User: The target is a bacterial HicA family toxin from a type II toxin-antitoxin system, and the starting design is a 74-residue minibinder.

Target: MHDDIVFDIMNREKLDKLRKRVEELRKKGGIGYSELESLARALGRVPSKRGKHQTWVNQTFDDLRPLSIPRHGSKDLNKYTAKDILDQLELDIEKFEELIEE

Starting design: MSPEAAEFLRLSREALAEPDPDTSFRRSKRYFFGFKRWLKENGAETPENKAALRQVRSLVLEGQRAFNEAEAAQ

Predicted starting complex, target first:
């Protein structure tokens, strides 16, 4: 078996770790681009350029809304923007959990 | 289901009826995460309330699909 096709399959343990990471980030005083990028990649999102702006699209589920993560150099994101991005990434987790429950 | 769970479900259905896709999705997210928080904070995770939360989850995920379909139709 070529493990590269299936070894990134989400399971409950990985999803629980990612959910814990989302909660840790919600409690931080500041959230940077790289922290959100790392989480997006772990949930199977890859960068995609459409027009002027890069978005992050989930490779597993094509019905998930593309995600914009603003980059402001080393500055933390606006807190409302960060919360909205975390909400959307948590919805990725919910989508994976729905699939596993089936 | 508790009256509060029924209200979250009603609000989630109303959010999907909102014609502006960004407003619809924003409200759907708010009700889903609000319902999750309410259940945890009030120790109200009964089987019936969890079933209602799964319905609200399906509604917010449908909102994402509907938004993507509307954009693709542009």

How does the binder sit?

Expert: Its second and third helices lie against a target helix and loop. Binder F25, F32, F33 and V60 gather around target L91, while binder K29, K36 and R57 pair with nearby acidic side chains. Binder D22, Q64, F67 and N68 meet the loop around target R65. All structures here are predictions, and the outcomes are computed from them rather than measured.

User: Take that design as the reference, to be replaced whenever a mutant beats it. What does F to Y at position 25 do?

Expert: Binder F25 rests against target R65 and L91. The mutant ranks worse and has no reliable placement, so contacts cannot explain the result. The added hydroxyl may be awkward to bury here.

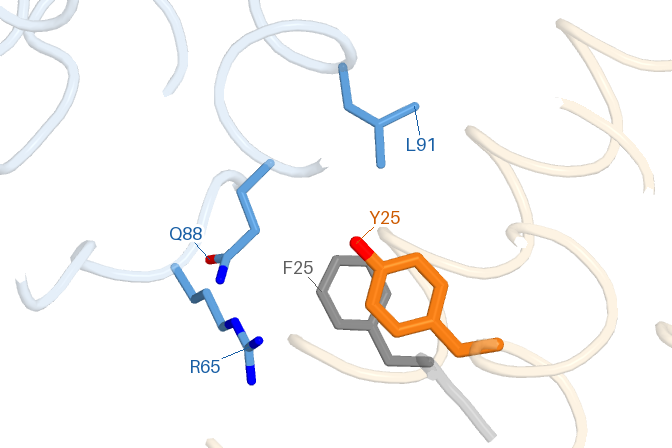
F to Y at position 25, with the old side chain gray, the new one orange, and target R65, Q88 and L91 blue. Only one of the repeated predictions is pictured each time, with dashes for its possible hydrogen bonds; a bond that most other predictions lack is treated as absent in the text.

User: What about D to R at position 22 with K to F at position 36?

Expert: Binder D22 forms a salt bridge with target R65, and binder K36 pairs with target E90 and E94, close to the like-charged target R19. This scores far below the reference, with an uncertain pose. Losing those bridges and facing arginine with arginine are plausible costs.

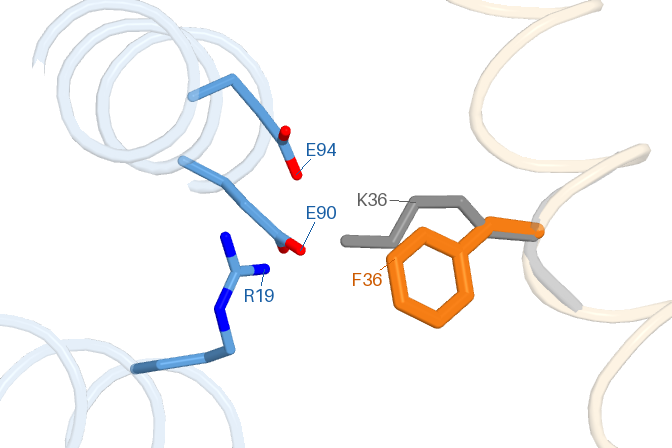
K to F at position 36, overlaid on the reference pose near target R19, E90 and E94.

User: And D to N at position 22 with Q to M at position 64?

Expert: Binder D22 pairs with target R65, whose backbone hydrogen-bonds to binder Q64; that glutamine also touches target L64. The mutant ranks far worse and cannot be placed confidently. Asparagine lacks the charge and methionine the amide, so either could weaken the predicted hold on the loop.

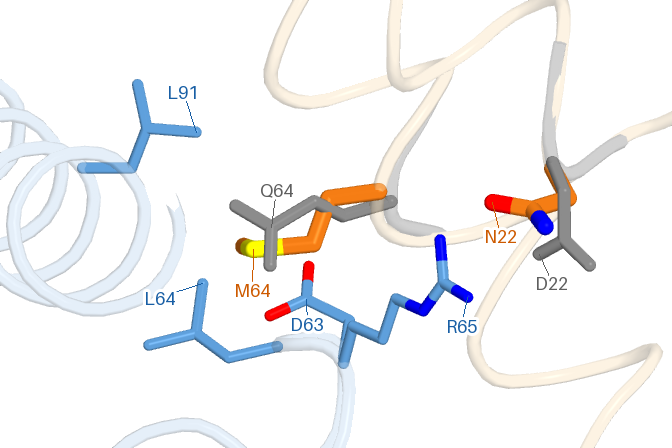
Q to M at position 64 and D to N at position 22, overlaid on the reference pose near target L64 and R65.

User: How does F to L at position 67 fare?

Expert: Binder F67 lies against target R65. Leucine scores far below the reference and leaves the pose unresolved. A flat ring may suit arginine's flat charged group better than a branched chain does.

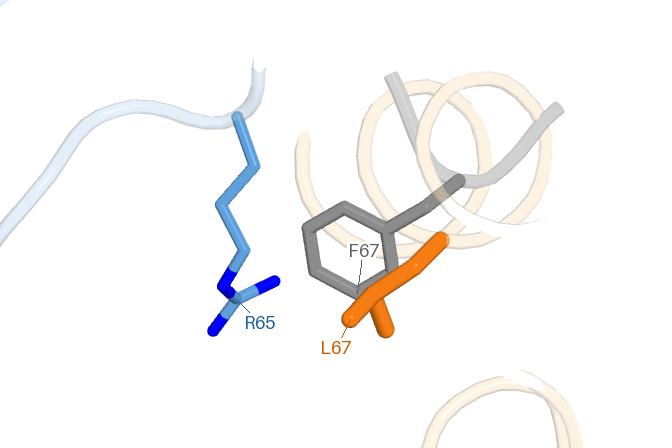
F to L at position 67, beside target R65.

User: What about R to G at position 30 with K to A at position 40?

Expert: Neither old residue touches the target consistently. The pair ranks far better and becomes the reference. The new residues make no lasting contact either, but binder P21 gains a backbone hydrogen bond to target R65, and binder K29 and L61 reach target D87 and L91, respectively. The effect seems indirect, and neither swap can be credited alone.

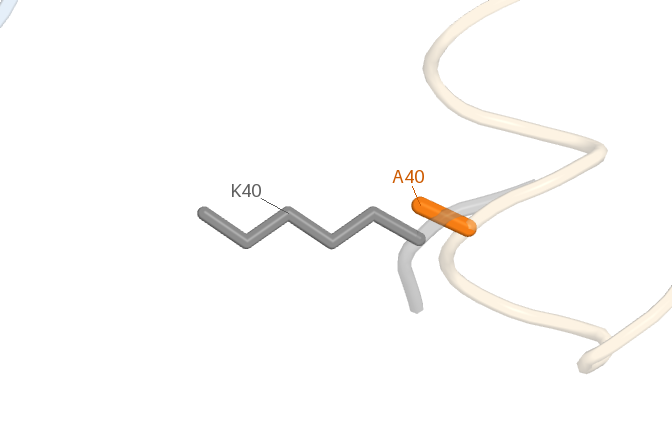
K to A at position 40, with no target residue near enough to draw.

User: What does F to L at position 67 do on this background?

Expert: Here binder F67 touches target R65 and P66. The mutant ranks far worse. Leucine keeps only the arginine contact, and although binder E71 gains a bridge to target R65, binder P21 and D22 lose their bonds to it. The ring may help orient that arginine.

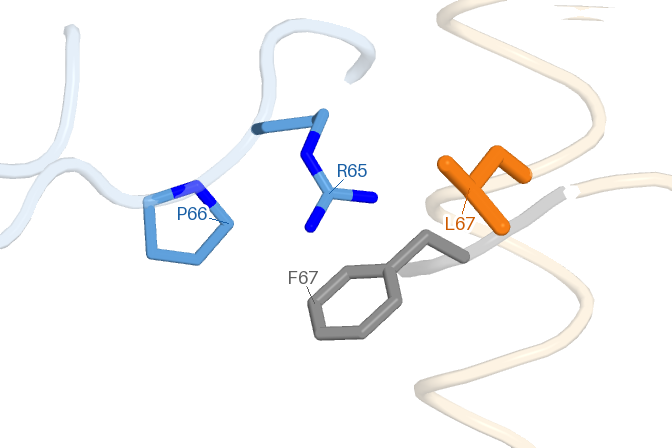
F to L at position 67, beside target R65 and P66.

User: And F to M at position 32 with Q to L at position 64?

Expert: Binder F32 covers target L91 and E94, while binder Q64 touches target L64 and R65, bonding to the latter's backbone. The result falls far below the reference, without a dependable pose. Losing either the ring or the hydrogen bond could be responsible.

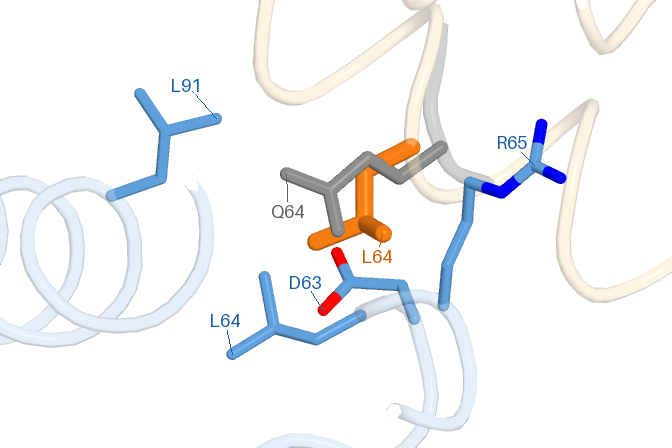
Q to L at position 64, overlaid on the reference pose near target D63, L64, R65 and L91.

User: What about F to Y at position 25 with Q to A at position 64?

Expert: Binder F25 touches target R65, Q88 and L91, and binder Q64 bonds to the loop backbone. This mutant scores far above the reference and replaces it. Tyrosine keeps target R65 and Q88, alanine sits against target D63 and R65, and binder R57 gains a bridge to target E98. A small side chain may let the loop settle more comfortably, though this pair alone cannot separate the swaps.

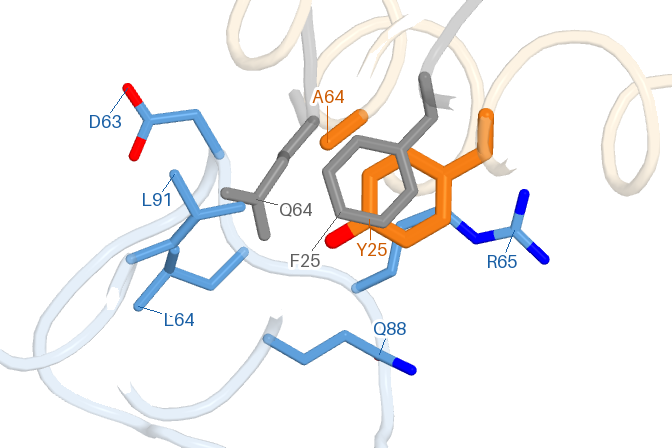
Q to A at position 64 and F to Y at position 25, near target D63, R65 and Q88.

User: How about F to L at position 32 with K to P at position 36?

Expert: Binder F32 contacts target L91 and E94, and binder K36 bridges to target E90 and E94. Together the swaps rank far worse, and the placement is unclear. Proline removes the charge and probably disturbs the second helix, obscuring leucine's own effect.

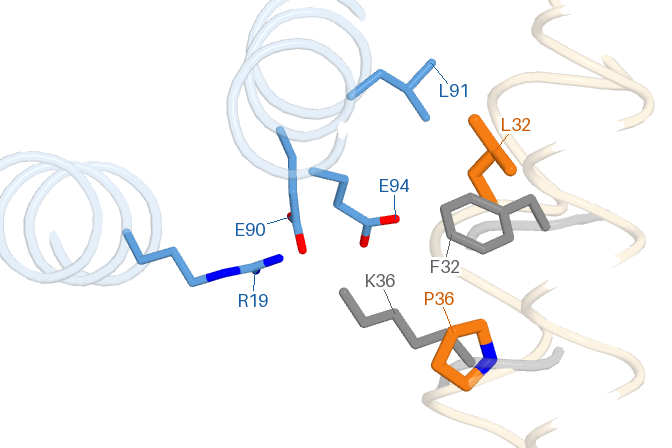
K to P at position 36 and F to L at position 32, overlaid on the reference pose near target E90, L91 and E94.

User: And R to E at position 13 with F to L at position 67?

Expert: Binder R13, in the first helix, has no regular target partner; binder F67 leans on target R65. The ranking is about level, so the reference stays. E13 makes no lasting contact, and leucine still touches target R65, which trades bonds with binder P21 and D22 for bonds with binder N68 and E71. Either the changed background or E13 might explain why leucine is now tolerated.

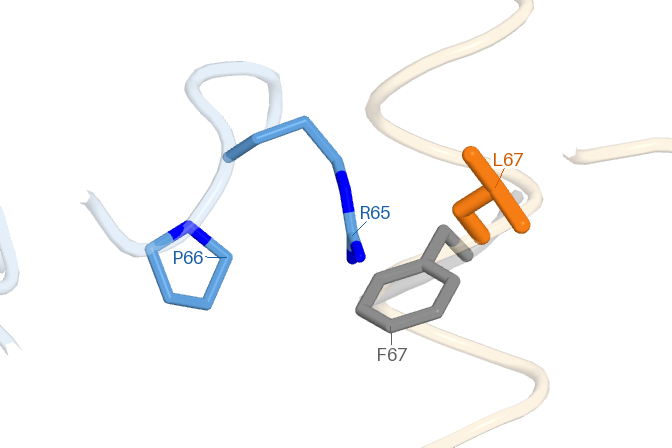
F to L at position 67, near target R65 and P66.

User: What happens with K to Q at position 36 and L to P at position 61?

Expert: Binder K36 pairs with target E90 and E94, and binder L61 touches target D63 and K95. The mutant scores far below the reference, with no trustworthy pose. Glutamine cannot make salt bridges, and proline likely distorts the third helix.

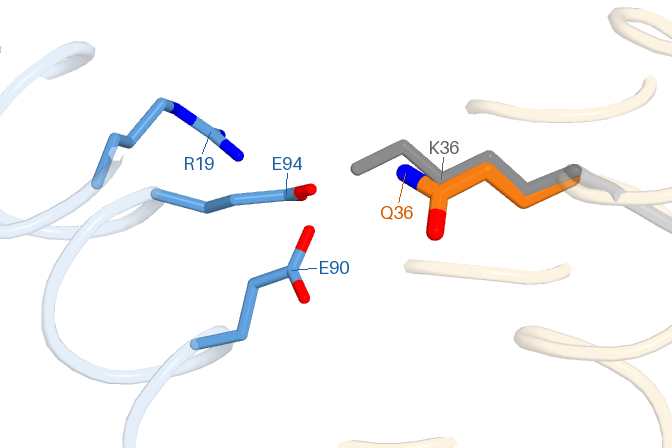
K to Q at position 36, overlaid on the reference pose near target R19, E90 and E94.

User: And F to Y at position 67 with N to Q at position 68?

Expert: Binder F67 meets target R65, while binder N68 hydrogen-bonds to the backbone of target D62 and L64. These conservative swaps rank far worse and leave the docking uncertain. Backbone bonds demand precise geometry, so glutamine may overshoot, though the new hydroxyl could also interfere.

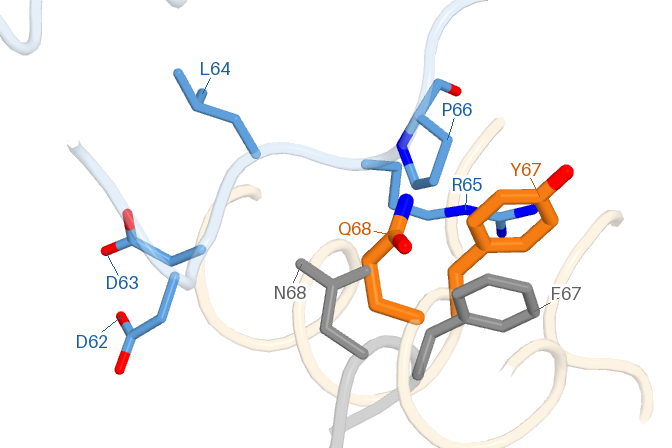
N to Q at position 68 and F to Y at position 67, overlaid on the reference pose along target D62 to P66.

User: What does Y to F at position 25 do alone?

Expert: Binder Y25 touches target R65 and Q88. The reversal scores about the same, and the reference keeps tyrosine. Phenylalanine makes those contacts too, which points to alanine at position 64 as the source of the earlier paired gain.

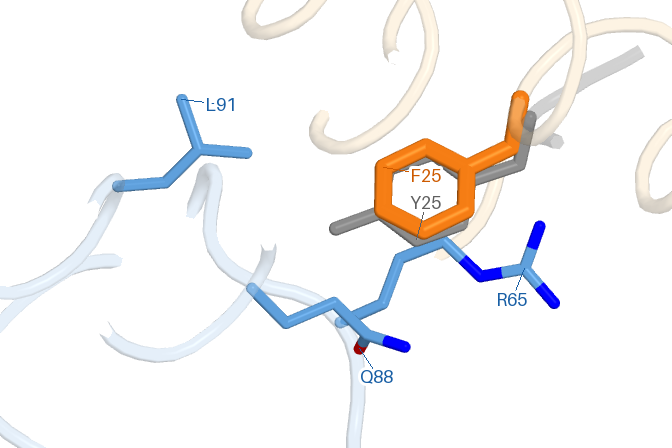
Y to F at position 25, near target R65, Q88 and L91.

User: How about K to M at position 29 with N to A at position 68?

Expert: Binder K29 bridges to target D84 and lies along target Q88 and L91; binder N68 bonds to the loop backbone. This ranks far worse, and no clear pose emerges. Both swaps remove polar groups with partners, so either loss may matter.

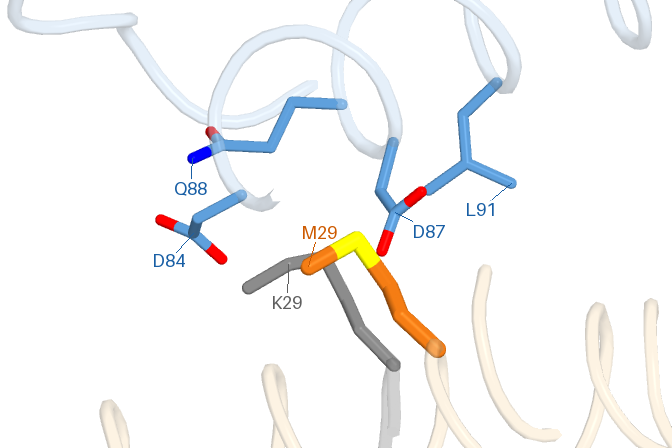
K to M at position 29, near target D84, D87, Q88 and L91.

User: And L to A at position 61 with F to W at position 67?

Expert: Binder L61 contacts target D63 and K95, and binder F67 contacts target R65. The ranking hardly moves, leaving the reference in place. Alanine keeps only target D63, while tryptophan spans target R65 and P66. A gain at one site may offset a loss at the other.

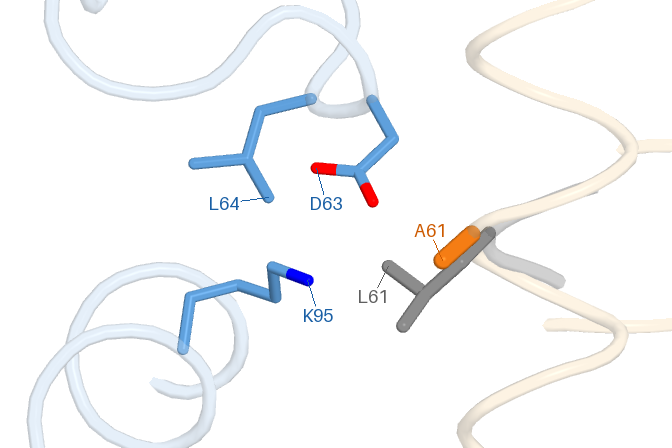
L to A at position 61, near target D63, L64 and K95.

User: What about L to Y at position 61?

Expert: Binder L61 sits between target D63 and K95. Tyrosine ranks better, giving a new reference. It keeps both contacts, adds target L64 and L91, and hydrogen-bonds to the backbone of target L91 and K95. Its ring probably fills space between loop and helix while the hydroxyl anchors it.

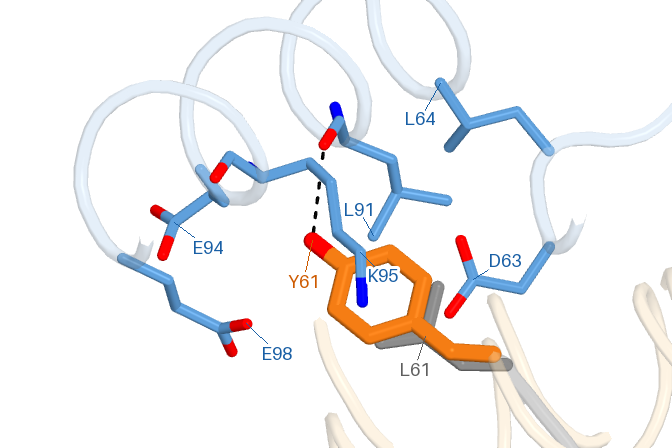
L to Y at position 61, among target D63, L64, L91 and K95.

User: And K to V at position 29 with R to N at position 65?

Expert: Binder K29 pairs with target D84, and the binder's own R65 pairs with target D62 and D63. The mutant scores below the reference. Valine touches target D87 and asparagine touches target D63, but those salt bridges vanish, as does the one from binder K36 to target E90. Poorer charge matching is the likely cost.

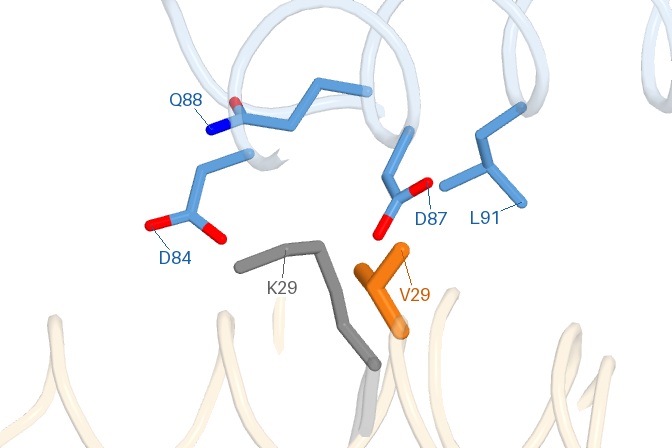
K to V at position 29, near target D84, D87, Q88 and L91.

User: What happens with Y to W at position 61 and F to A at position 67?

Expert: Binder Y61 links the target's loop and helix, and binder F67 rests on target R65. This roughly ties with the reference, which stays. Tryptophan loses the backbone bonds but reaches target E94 and hydrogen-bonds to target E98. Alanine still touches target R65, now also held by binder N68 and E71. These additions may compensate for the missing ring.

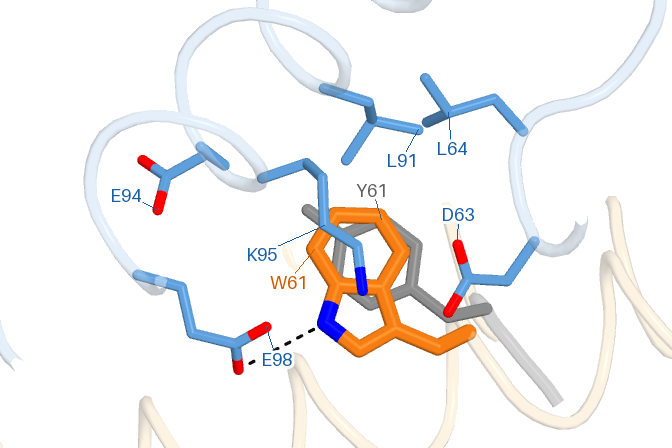
Y to W at position 61, among target D63, L91, E94, K95 and E98.

User: And R to K at position 57?

Expert: Binder R57 lies against target E94 and E98 and bridges to both. Lysine ranks about equally, so arginine stays. Both bridges survive, suggesting that charge matters more than shape here.

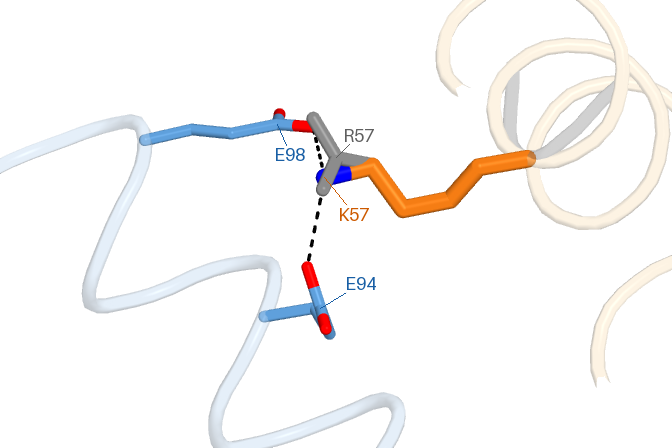
R to K at position 57, beside target E94 and E98.

User: Which design is best overall?

Expert: The one carrying Y25, G30, A40, Y61 and A64. It ranks far better than the start and has a confidently predicted interface.

Final design: MSPEAAEFLRLSREALAEPDPDTSYRRSKGYFFGFKRWLAENGAETPENKAALRQVRSLVYEGARAFNEAEAAQ

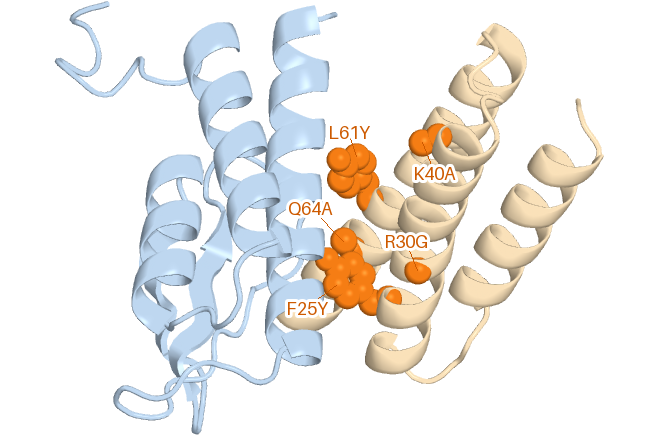
The whole final complex, with the target pale blue, the binder pale orange and the changed side chains as orange spheres.

User: What does this target want from a binder?

Expert: The predictions favor a hydrophobic patch around target L91, supplied by binder F32, F33 and V60, with positive charges around it. Binder K29 faces target D84, binder K36 faces target E90 and E94, and binder R65 faces target D62 and D63. Either arginine or lysine at position 57 serves target E94 and E98.

They also favor tyrosine at position 61 to span helix and loop, a small alanine at 64, and asparagine at 68 for the loop backbone. Target R65 is framed by aspartate at binder position 22 and aromatic rings at 25 and 67, although the ring at 67 is dispensable in some combinations. G30 and A40 help as a pair, for reasons that remain unclear.

Avoid prolines in the contacting helices and swaps that strip paired charges, bearing in mind that both warnings come from double mutants. Recheck a swap whenever its surroundings change: tyrosine at position 25 ranks worse at the start but is neutral later.